Nanobody mutations against a Streptomyces carrier domain-containing protein

The target is a carrier domain-containing protein from Streptomyces, possibly just one domain of it.

Target sequence: MEYLGATVEELRELPPHEFRKAVEALVAQEFRTALYMTEDEELPLDVGFFDLGLTSLRLSDIKQVLETRLQQEIDIAVLFRRPTVGQLIDYLSGE

Starting nanobody, numbered sequentially along the chain: EVQLVESGGGLVQAGGSLRLSCVASGIDLGLELMAWYRQPPGNERDWVATIDGDDTRYADSVKGRFTVSRDNAKNTLYLQMNSLEPEDTATYYCWDVEKEIWGQGTLVTVSS

The predicted pose of the binder on its target:
């Protein structure tokens, strides 16, 4: 199943471990795009968003895209309390 | 009404120090997720530091040089800035993250 093309309804029907993988794929896609990374580059999961080189504007754009794709509101405080890609994946996966 | 008022900016030579203050009214700073941002001339606002309870986080560019703290009795947030560099020149803002309230800013100019 191609996670990046799935609807939110299709994603929510997945077993928990596949849902987490789908969230990982969606989040990674948005951050790689915003950071101008190639698919060969490893996305750091434990580095703060702004230390990766993101502006506040770019982070807001990522937040908005993820909210639309997952039909889930992301509290702005979460981005400051859990400011890494790995932590955001955990939050969105229900962990 | 919630208000944040920054002060303590000024002109300082490279290698020097300044302490910025952000006095709050209408909120209890001890309960808030607060941040410092800075806006260099002609640029976007950049995140500097966050304080949430006793937890502090810093941008890599300021780690080891800047310290955020607060005095709950004075309802005041501080940014101690040491070993200042010309690249630290900016207007500095305090920000209540959840209430989305900014102060007016205080200008820091670091000369070489």
């Amino acid at each position: 199943m191609e996670y990046l093309g799935a609807t939110v309804e299709e994603l929510r029907e997945l077993p928990p471990h596949e849902f987490r993988k789908a969230v990982e794929a969606l989040v990674a896609q948005e951050f790689r795009t915003a950071l101008y990374m190639t698919e060969d580059e490893e996305l750091p999961l434990d580095v703060g968003f702004f230390d990766l080189g993101l502006t506040s504007l770019r982070l807001s754009d990522i937040k908005q895209v993820l909210e639309t794709r997952l039909q889930q509101e992301i509290d702005i405080a979460v981005l400051f309390r859990r400011p890494t890609v790995g932590q955001l994946i955990d939050y969105l996966s229900g962990e | 009404e919630v208000q944040l008022v920054e002060s303590g900016g000024g002109l300082v030579q490279a290698g020097g120090s300044l302490r910025l203050s952000c006095v709050a009214s209408g909120i209890d700073l001890g309960l808030e997720l607060m941040a410092w941002y800075r806006q260099p001339p002609g640029n976007e606002r950049d995140w500097v530091a966050t304080i949430d309870g006793d937890d502090t986080r810093y941008a890599d560019s300021v780690k080891g040089r800047f310290t955020v703290s607060r005095d709950n009795a004075k309802n005041t947030l501080y940014l101690q800035m040491n070993s200042l560099e010309p690249e630290d020149t900016a207007t500095y803002y305090c920000w209540d993250v959840e209430k989305e309230i900014w102060g007016q800013g205080t200008l820091v100019t670091v000369s070489s």

Every structure and every effect on binding described here is computed, not measured.

The first mutant is Arg57→His in the binder's CDR2, where the arginine rests against the target's Pro83. Next to the starting design, it is predicted to bind far worse. No reliable complex emerges, so the cause is uncertain, though the shorter histidine may fail to reach Pro83.

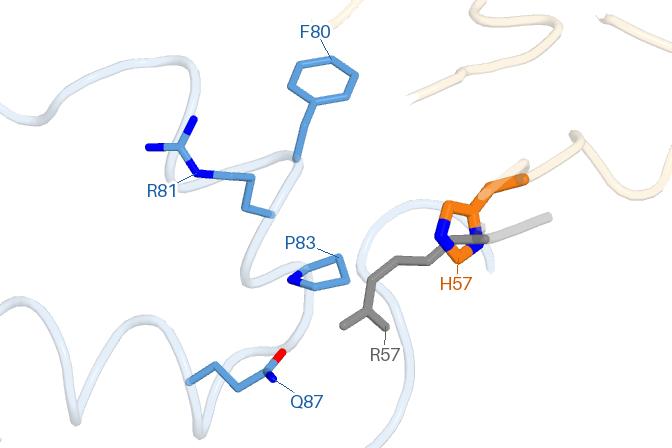
Arg57→His, with the old side chain in gray, the new one in orange, and target Phe80, Arg81, Pro83 and Gln87 in blue. Only one of the repeated predictions is pictured each time, with dashes for its possible hydrogen bonds; a bond that most other predictions lack is treated as absent in the text.

Asp52→Glu in CDR2 comes paired with Glu98→Met in CDR3. Both original residues form salt bridges with the target's Arg81, and Glu98 also touches its Ala77 and lies near its like-charged Asp75. The computed effect is a large reduction in binding, with no dependable pose. Methionine cannot keep a salt bridge, which may matter, but the two mutations are not separated here.

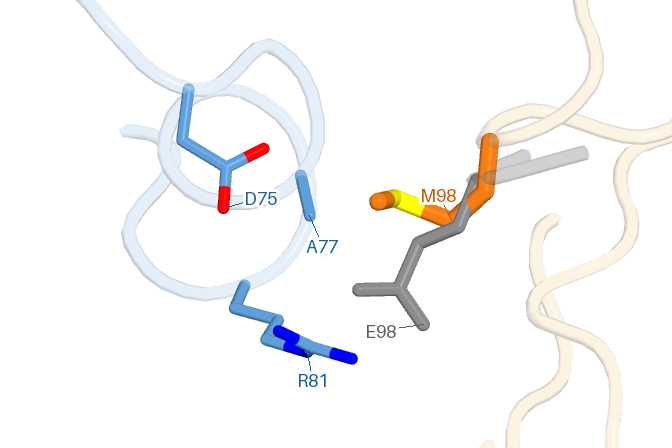
Glu98→Met beside target Asp75, Ala77 and Arg81.

Asp52→Tyr replaces one of the binder's two salt-bridge partners for target Arg81 with an aromatic ring. The mutant is modelled as a much worse binder than the starting design. Its placement is uncertain, and either the lost charge or the added bulk could be responsible.

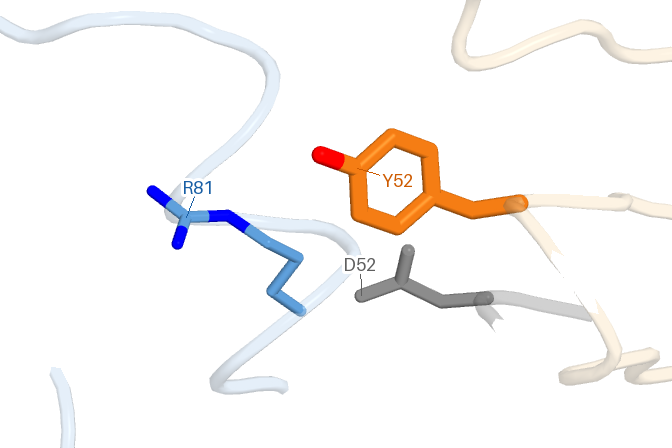
Asp52→Tyr beside target Arg81.

Glu98→Trp does the same to the other partner, which sits by target Asp75, Ala77 and Arg81. This is expected to leave the nanobody far less able to bind. No contacts can be read with confidence, but the result suggests that pairing with Arg81 is worth more than relieving any repulsion from Asp75.

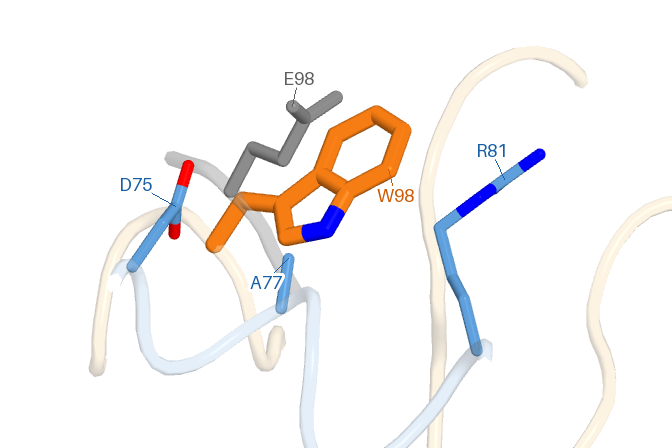
Glu98→Trp with target Asp75, Ala77 and Arg81.

Ala59→His enlarges a CDR2 residue that only grazes the target's Asp51. For this mutation, the model expects binding to rise, and the mutant becomes the best design so far. His59 lies against target Phe50 and hydrogen-bonds to its backbone. The ring probably fills space that alanine leaves empty while supplying a polar group that a methyl lacks.

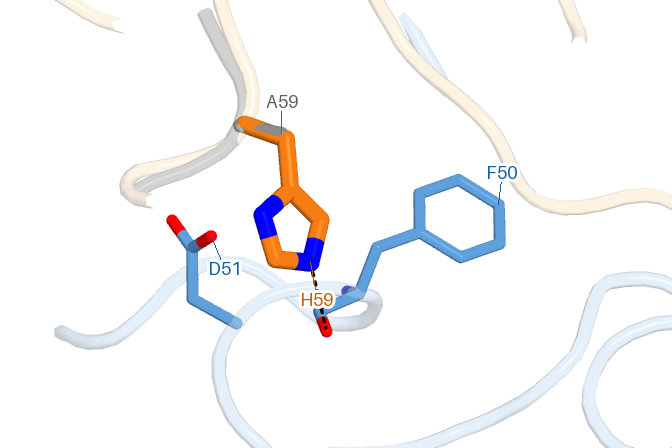
Ala59→His with target Phe50 and Asp51.

With His59 in place, Thr50→Gln lengthens a CDR2 residue in marginal contact with the target's Phe80. Next to the best design so far, this mutant is predicted to bind better, and it is carried forward. Gln50 packs against Phe80 and hydrogen-bonds to its backbone, although the binder's Trp95 loses contact with target Ile76. The longer side chain seems to bring its amide within reach of the main chain, outweighing that loss.

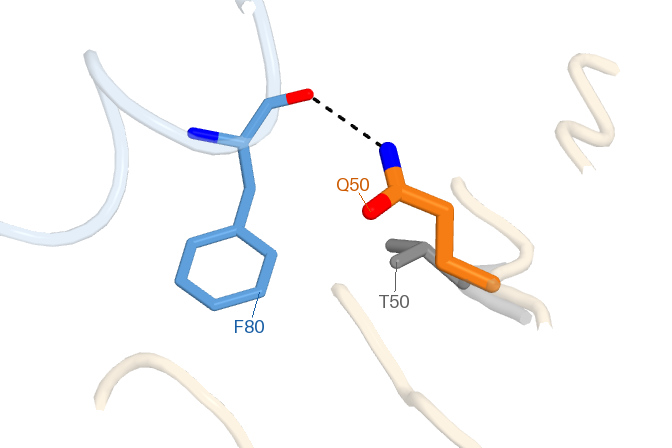
Thr50→Gln beside target Phe80.

Arg57→Lys and Tyr58→Pro change neighbours in CDR2, the first lying on target Pro83 and the second brushing target Asp51. What they do to predicted binding is reduce it sharply. The nanobody finds no settled position. Proline may distort the backbone, and lysine lacks arginine's flat end for packing, but neither can be singled out.

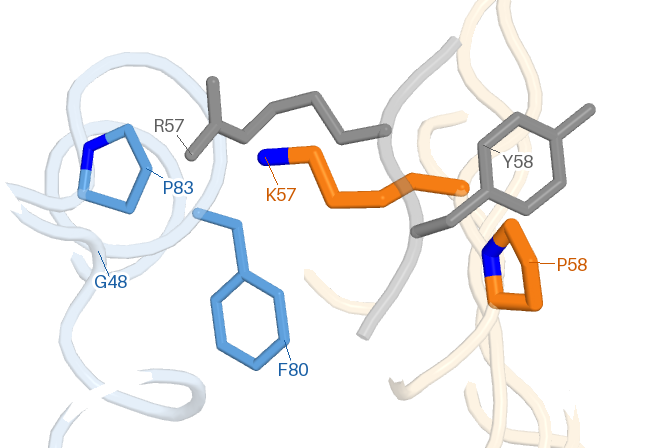
Arg57→Lys and Tyr58→Pro with target Gly48, Phe80 and Pro83.

The next mutant combines Leu33→Gln in CDR1 with Asp52→Arg and Tyr58→Asp. On the target, the leucine contacts Ala77, Phe80 and Arg81, the aspartate pairs with Arg81, and the tyrosine skims Asp51. The result is a much worse predicted binder than the best design so far, without a trustworthy pose. A positive charge facing Arg81 is a plausible cause, as is a polar amide in a hydrophobic contact.

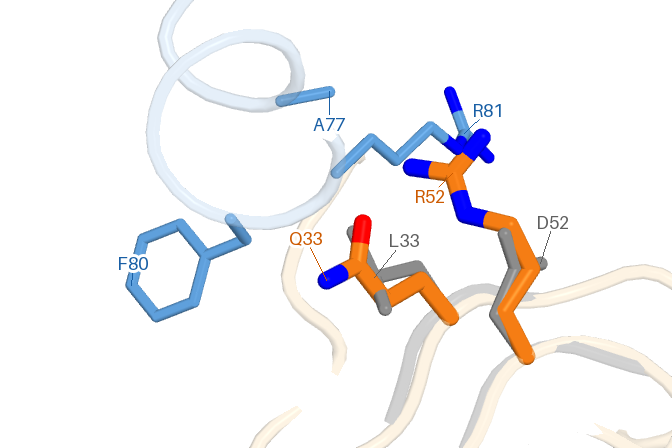
Leu33→Gln and Asp52→Arg laid onto the earlier design's pose, with target Ala77, Phe80 and Arg81.

Asp52→Glu, Arg57→His and Tyr58→Glu together alter the CDR2 residues that bridge to target Arg81, rest on its Pro83 and graze its Asp51. The mutant is expected to be about as able to bind as the best design so far, and is not adopted. Glu52 keeps the salt bridge, while His57 and Glu58 make no lasting contact. The Pro83 contact therefore looks dispensable in this setting, though the contacts do not explain why His57 fares so differently here than in the first mutant.

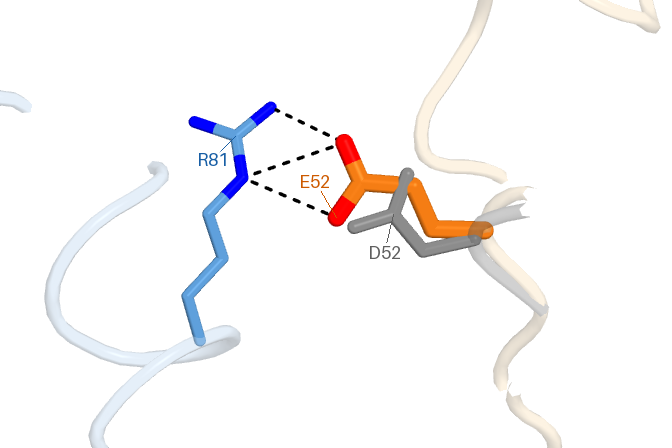
Asp52→Glu beside target Arg81.

In CDR3, Val97→Ile and Glu98→Asp change a valine lying on target Phe80 and the glutamate beside target Asp75, Ala77 and Arg81. The model expects binding roughly to hold, and the pair is not kept. Ile97 touches both Ala77 and Phe80, while Asp98 retains only the Arg81 salt bridge. The binder's Glu44 and Glu100 pick up target Thr55 and Ile76 respectively, but His59 loses its hydrogen bond, so gains and losses may cancel.

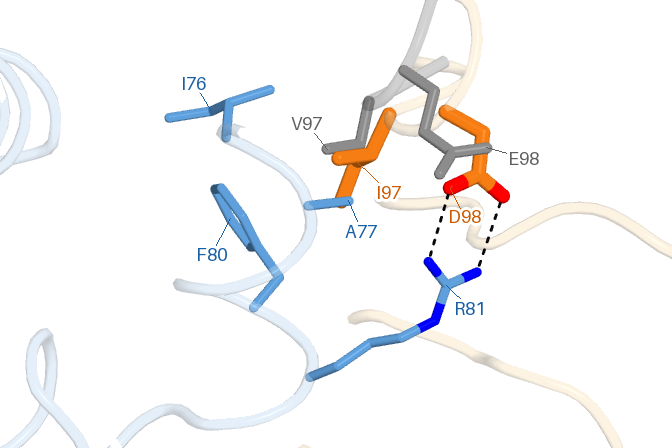
Val97→Ile and Glu98→Asp with target Ile76, Ala77, Phe80 and Arg81.

Asp52→Glu is next combined with Glu100→Gln in CDR3. The aspartate pairs with target Arg81, and Glu100 scarcely reaches target Ile76. Next to the best design so far, the mutant is predicted to bind better, and both mutations are kept. Glu52 preserves the salt bridge, Gln100 stays peripheral, and the binder's Val97 gains contact with target Ala77. The longer acid or the removed charge may let the nanobody seat a little differently, but neither is tested alone.

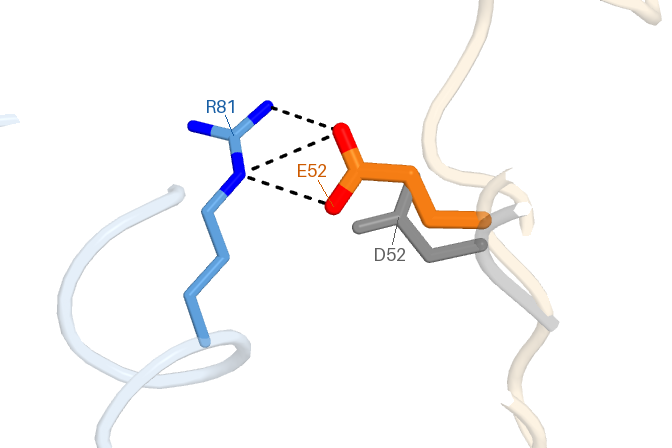
Asp52→Glu shown with target Arg81.

Gln50→Lys and Val97→Ile change two binder residues on target Phe80: the glutamine hydrogen-bonds to its backbone, and the valine also meets target Ala77. Their computed effect is to reduce binding greatly, leaving no reliable complex. Since Ile97 was tolerated earlier, suspicion falls on lysine, which removes the amide and adds a positive charge not far from target Arg81.

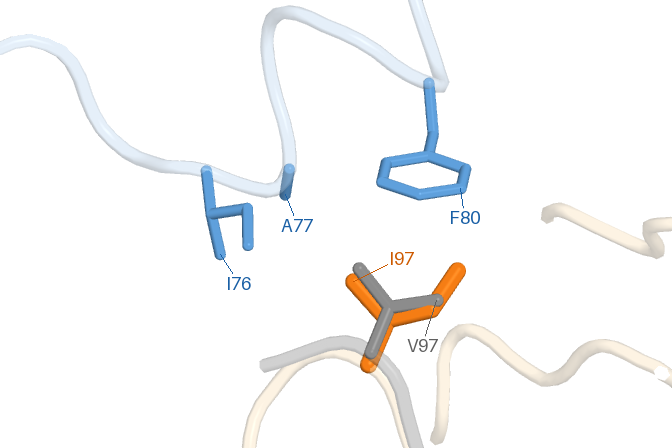
Val97→Ile laid onto the earlier design's pose, with target Ile76, Ala77 and Phe80.

Arg57→Lys and Val97→Glu alter the binder's contacts with target Pro83 and with target Ala77 and Phe80, respectively. This mutant is modelled as a far worse binder than the best design so far, and its pose is unresolved. Burying a carboxylate against nonpolar side chains is probably costly, although the lysine may contribute too.

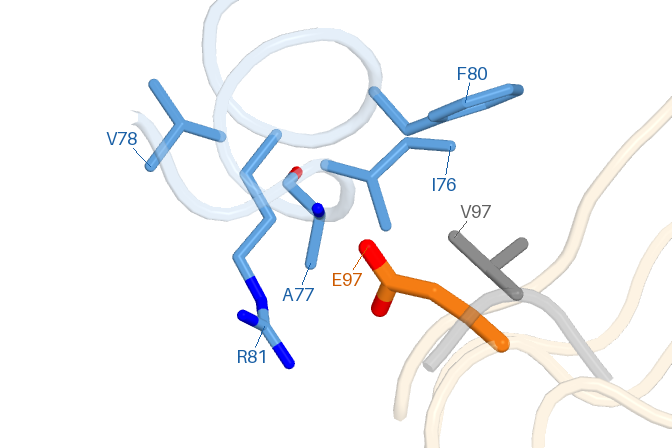
Val97→Glu laid onto the earlier design's pose, with target Ile76, Ala77, Val78, Phe80 and Arg81.

Glu98→Leu puts a hydrophobic side chain in place of the acid that touches target Ala77 and pairs with Arg81 near Asp75. It is expected to leave the nanobody less able to bind. Leu98 makes only glancing contact with Ala77 and Arg81, while the binder's Leu33 stops packing against Arg81 and its Val97 against Ala77. The salt bridge seems to hold the neighbouring contacts in place as well.

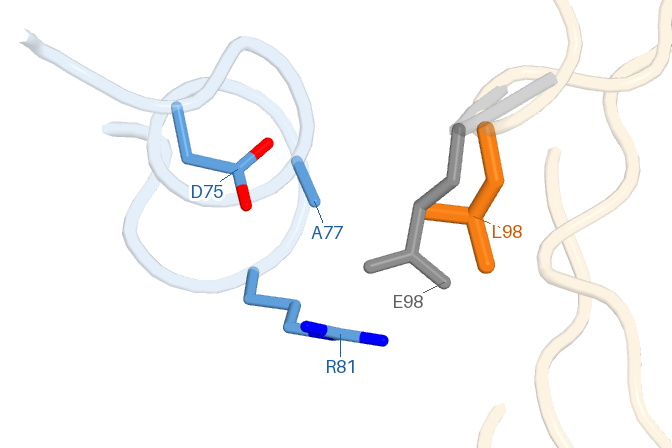
Glu98→Leu with target Asp75, Ala77 and Arg81.

Arg57→Trp tries a large aromatic ring where the binder meets target Pro83. Here the model expects binding to fall steeply. There is no dependable structure to explain why, but a broad, flat side chain apparently is not enough to stand in for arginine.

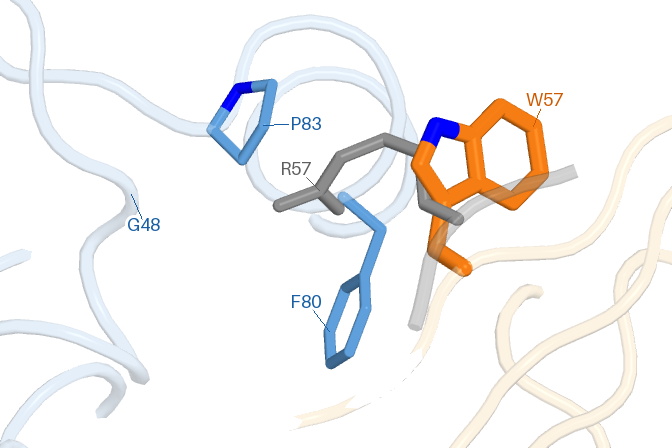
Arg57→Trp with target Gly48, Phe80 and Pro83.

Leu33→Phe, Tyr58→Phe and Glu98→His come together. The leucine lies against target Ala77 and Arg81, the tyrosine brushes Asp51, and the glutamate bridges to Arg81. Next to the best design so far, the mutant is predicted to bind far worse. Phe33 keeps the leucine's contacts and adds target Phe80, Phe58 has no steady partner, and His98 only skims target Asp75, Ala77 and Arg81. The extra packing probably cannot make up for the missing salt bridge.

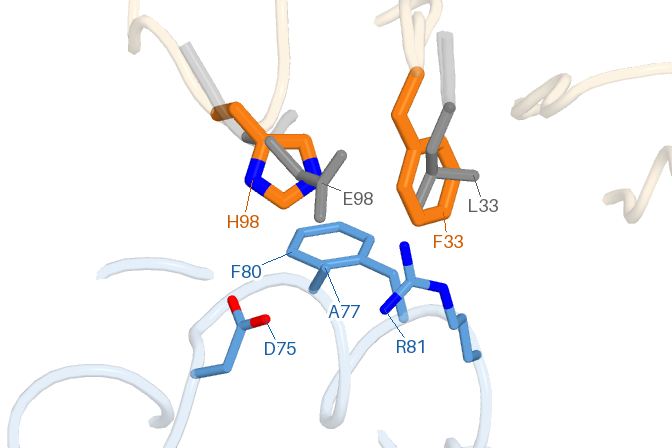
Leu33→Phe and Glu98→His with target Asp75, Ala77, Phe80 and Arg81.

Leu33→Val shortens the CDR1 side chain that covers target Ala77 and Arg81. What this does to predicted binding is reduce it drastically. No convincing pose remains, which suggests that hydrophobic character alone is insufficient and that leucine's reach or shape matters.

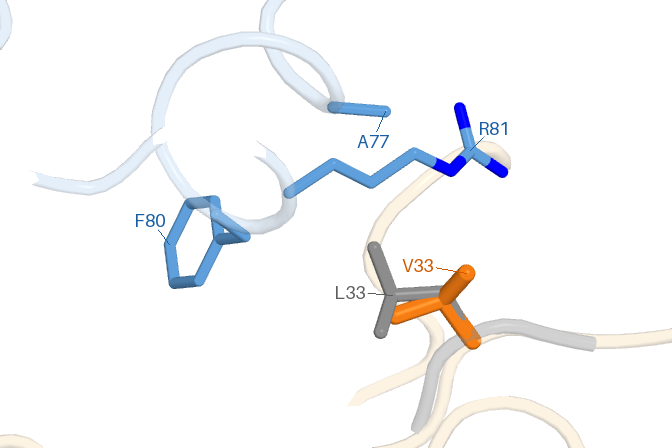
Leu33→Val laid onto the earlier design's pose, with target Ala77, Phe80 and Arg81.

Glu52→Asp and His59→Ala restore two starting residues, alongside Val97→Ile. On the target, the glutamate pairs with Arg81, the histidine rests on Phe50, and the valine meets Ala77 and Phe80. The mutant is a worse predicted binder than the best design so far. Asp52 keeps the salt bridge, but Ala59 has no stable contact and Ile97 touches only Phe80. Losing the histidine is a likely contributor, given its benefit when introduced alone.

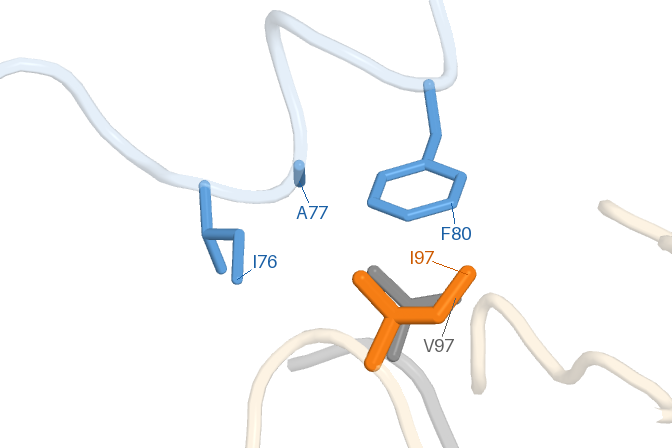
Val97→Ile with target Ile76, Ala77 and Phe80.

Gly30→Ser in CDR1 is combined with Tyr58→Lys and Val97→Ile. The glycine has no steady contact, the tyrosine grazes target Asp51, and the valine sits on target Ala77 and Phe80. These mutations are expected to leave the nanobody better able to bind, and all three are kept. Neither Ser30 nor Lys58 holds a contact with the target, and Ile97 packs only against Phe80, so the contacts do not explain the gain.

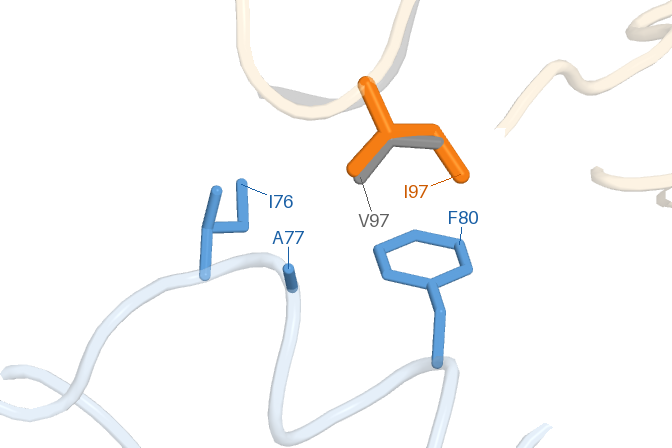
Val97→Ile beside target Ile76, Ala77 and Phe80.

That mutant is the best design overall, with a confidently modelled interface and far better predicted binding than the start. It carries Gly30→Ser, Thr50→Gln, Asp52→Glu, Tyr58→Lys, Ala59→His, Val97→Ile and Glu100→Gln.

Final sequence: EVQLVESGGGLVQAGGSLRLSCVASGIDLSLELMAWYRQPPGNERDWVAQIEGDDTRKHDSVKGRFTVSRDNAKNTLYLQMNSLEPEDTATYYCWDIEKQIWGQGTLVTVSS

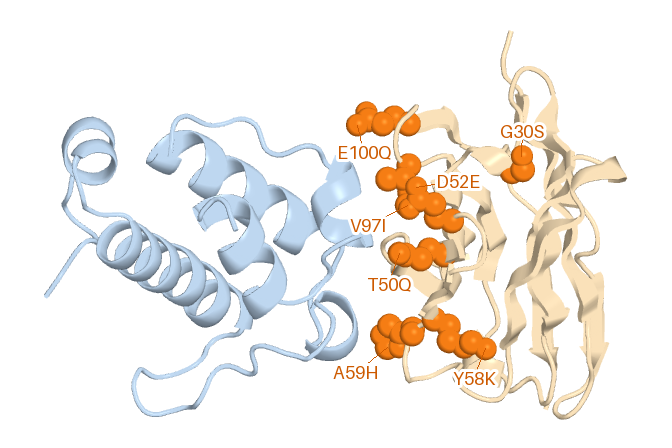
The whole final complex, with the target in pale blue, the binder in pale orange and the side chains that differ from the start as orange spheres.

The predictions favor a binder built around the target's Phe80 and Arg81. Arg81 is best met by acids at binder positions 52 and 98. The final design has glutamate at both, although aspartate also forms the salt bridge at either. Phe80 is surrounded by the binder's Trp47, Trp95 and a branched hydrophobic residue, valine or isoleucine, at 97, while Leu33 covers target Ala77 and Arg81.

The two predicted gains traceable to single mutations, Gln50 and His59, share a principle: a small residue that hardly reaches the target gives way to a longer polar one that packs against a phenylalanine and hydrogen-bonds to its backbone. The binder's framework contributes too, with Tyr37 hydrogen-bonding to target Ser56, Glu44 lying against Leu57, and Asp60 making a backbone hydrogen bond with Asp51, though none of these positions is varied.

The predictions argue against removing either acid facing Arg81, even with the target's Asp75 nearby, and against shortening Leu33. Arg57 is safest left on target Pro83, since its replacement is tolerated in only one combination. Lysine at 50, proline at 58 and glutamate at 97 also look unfavorable, though each appears only alongside another mutation.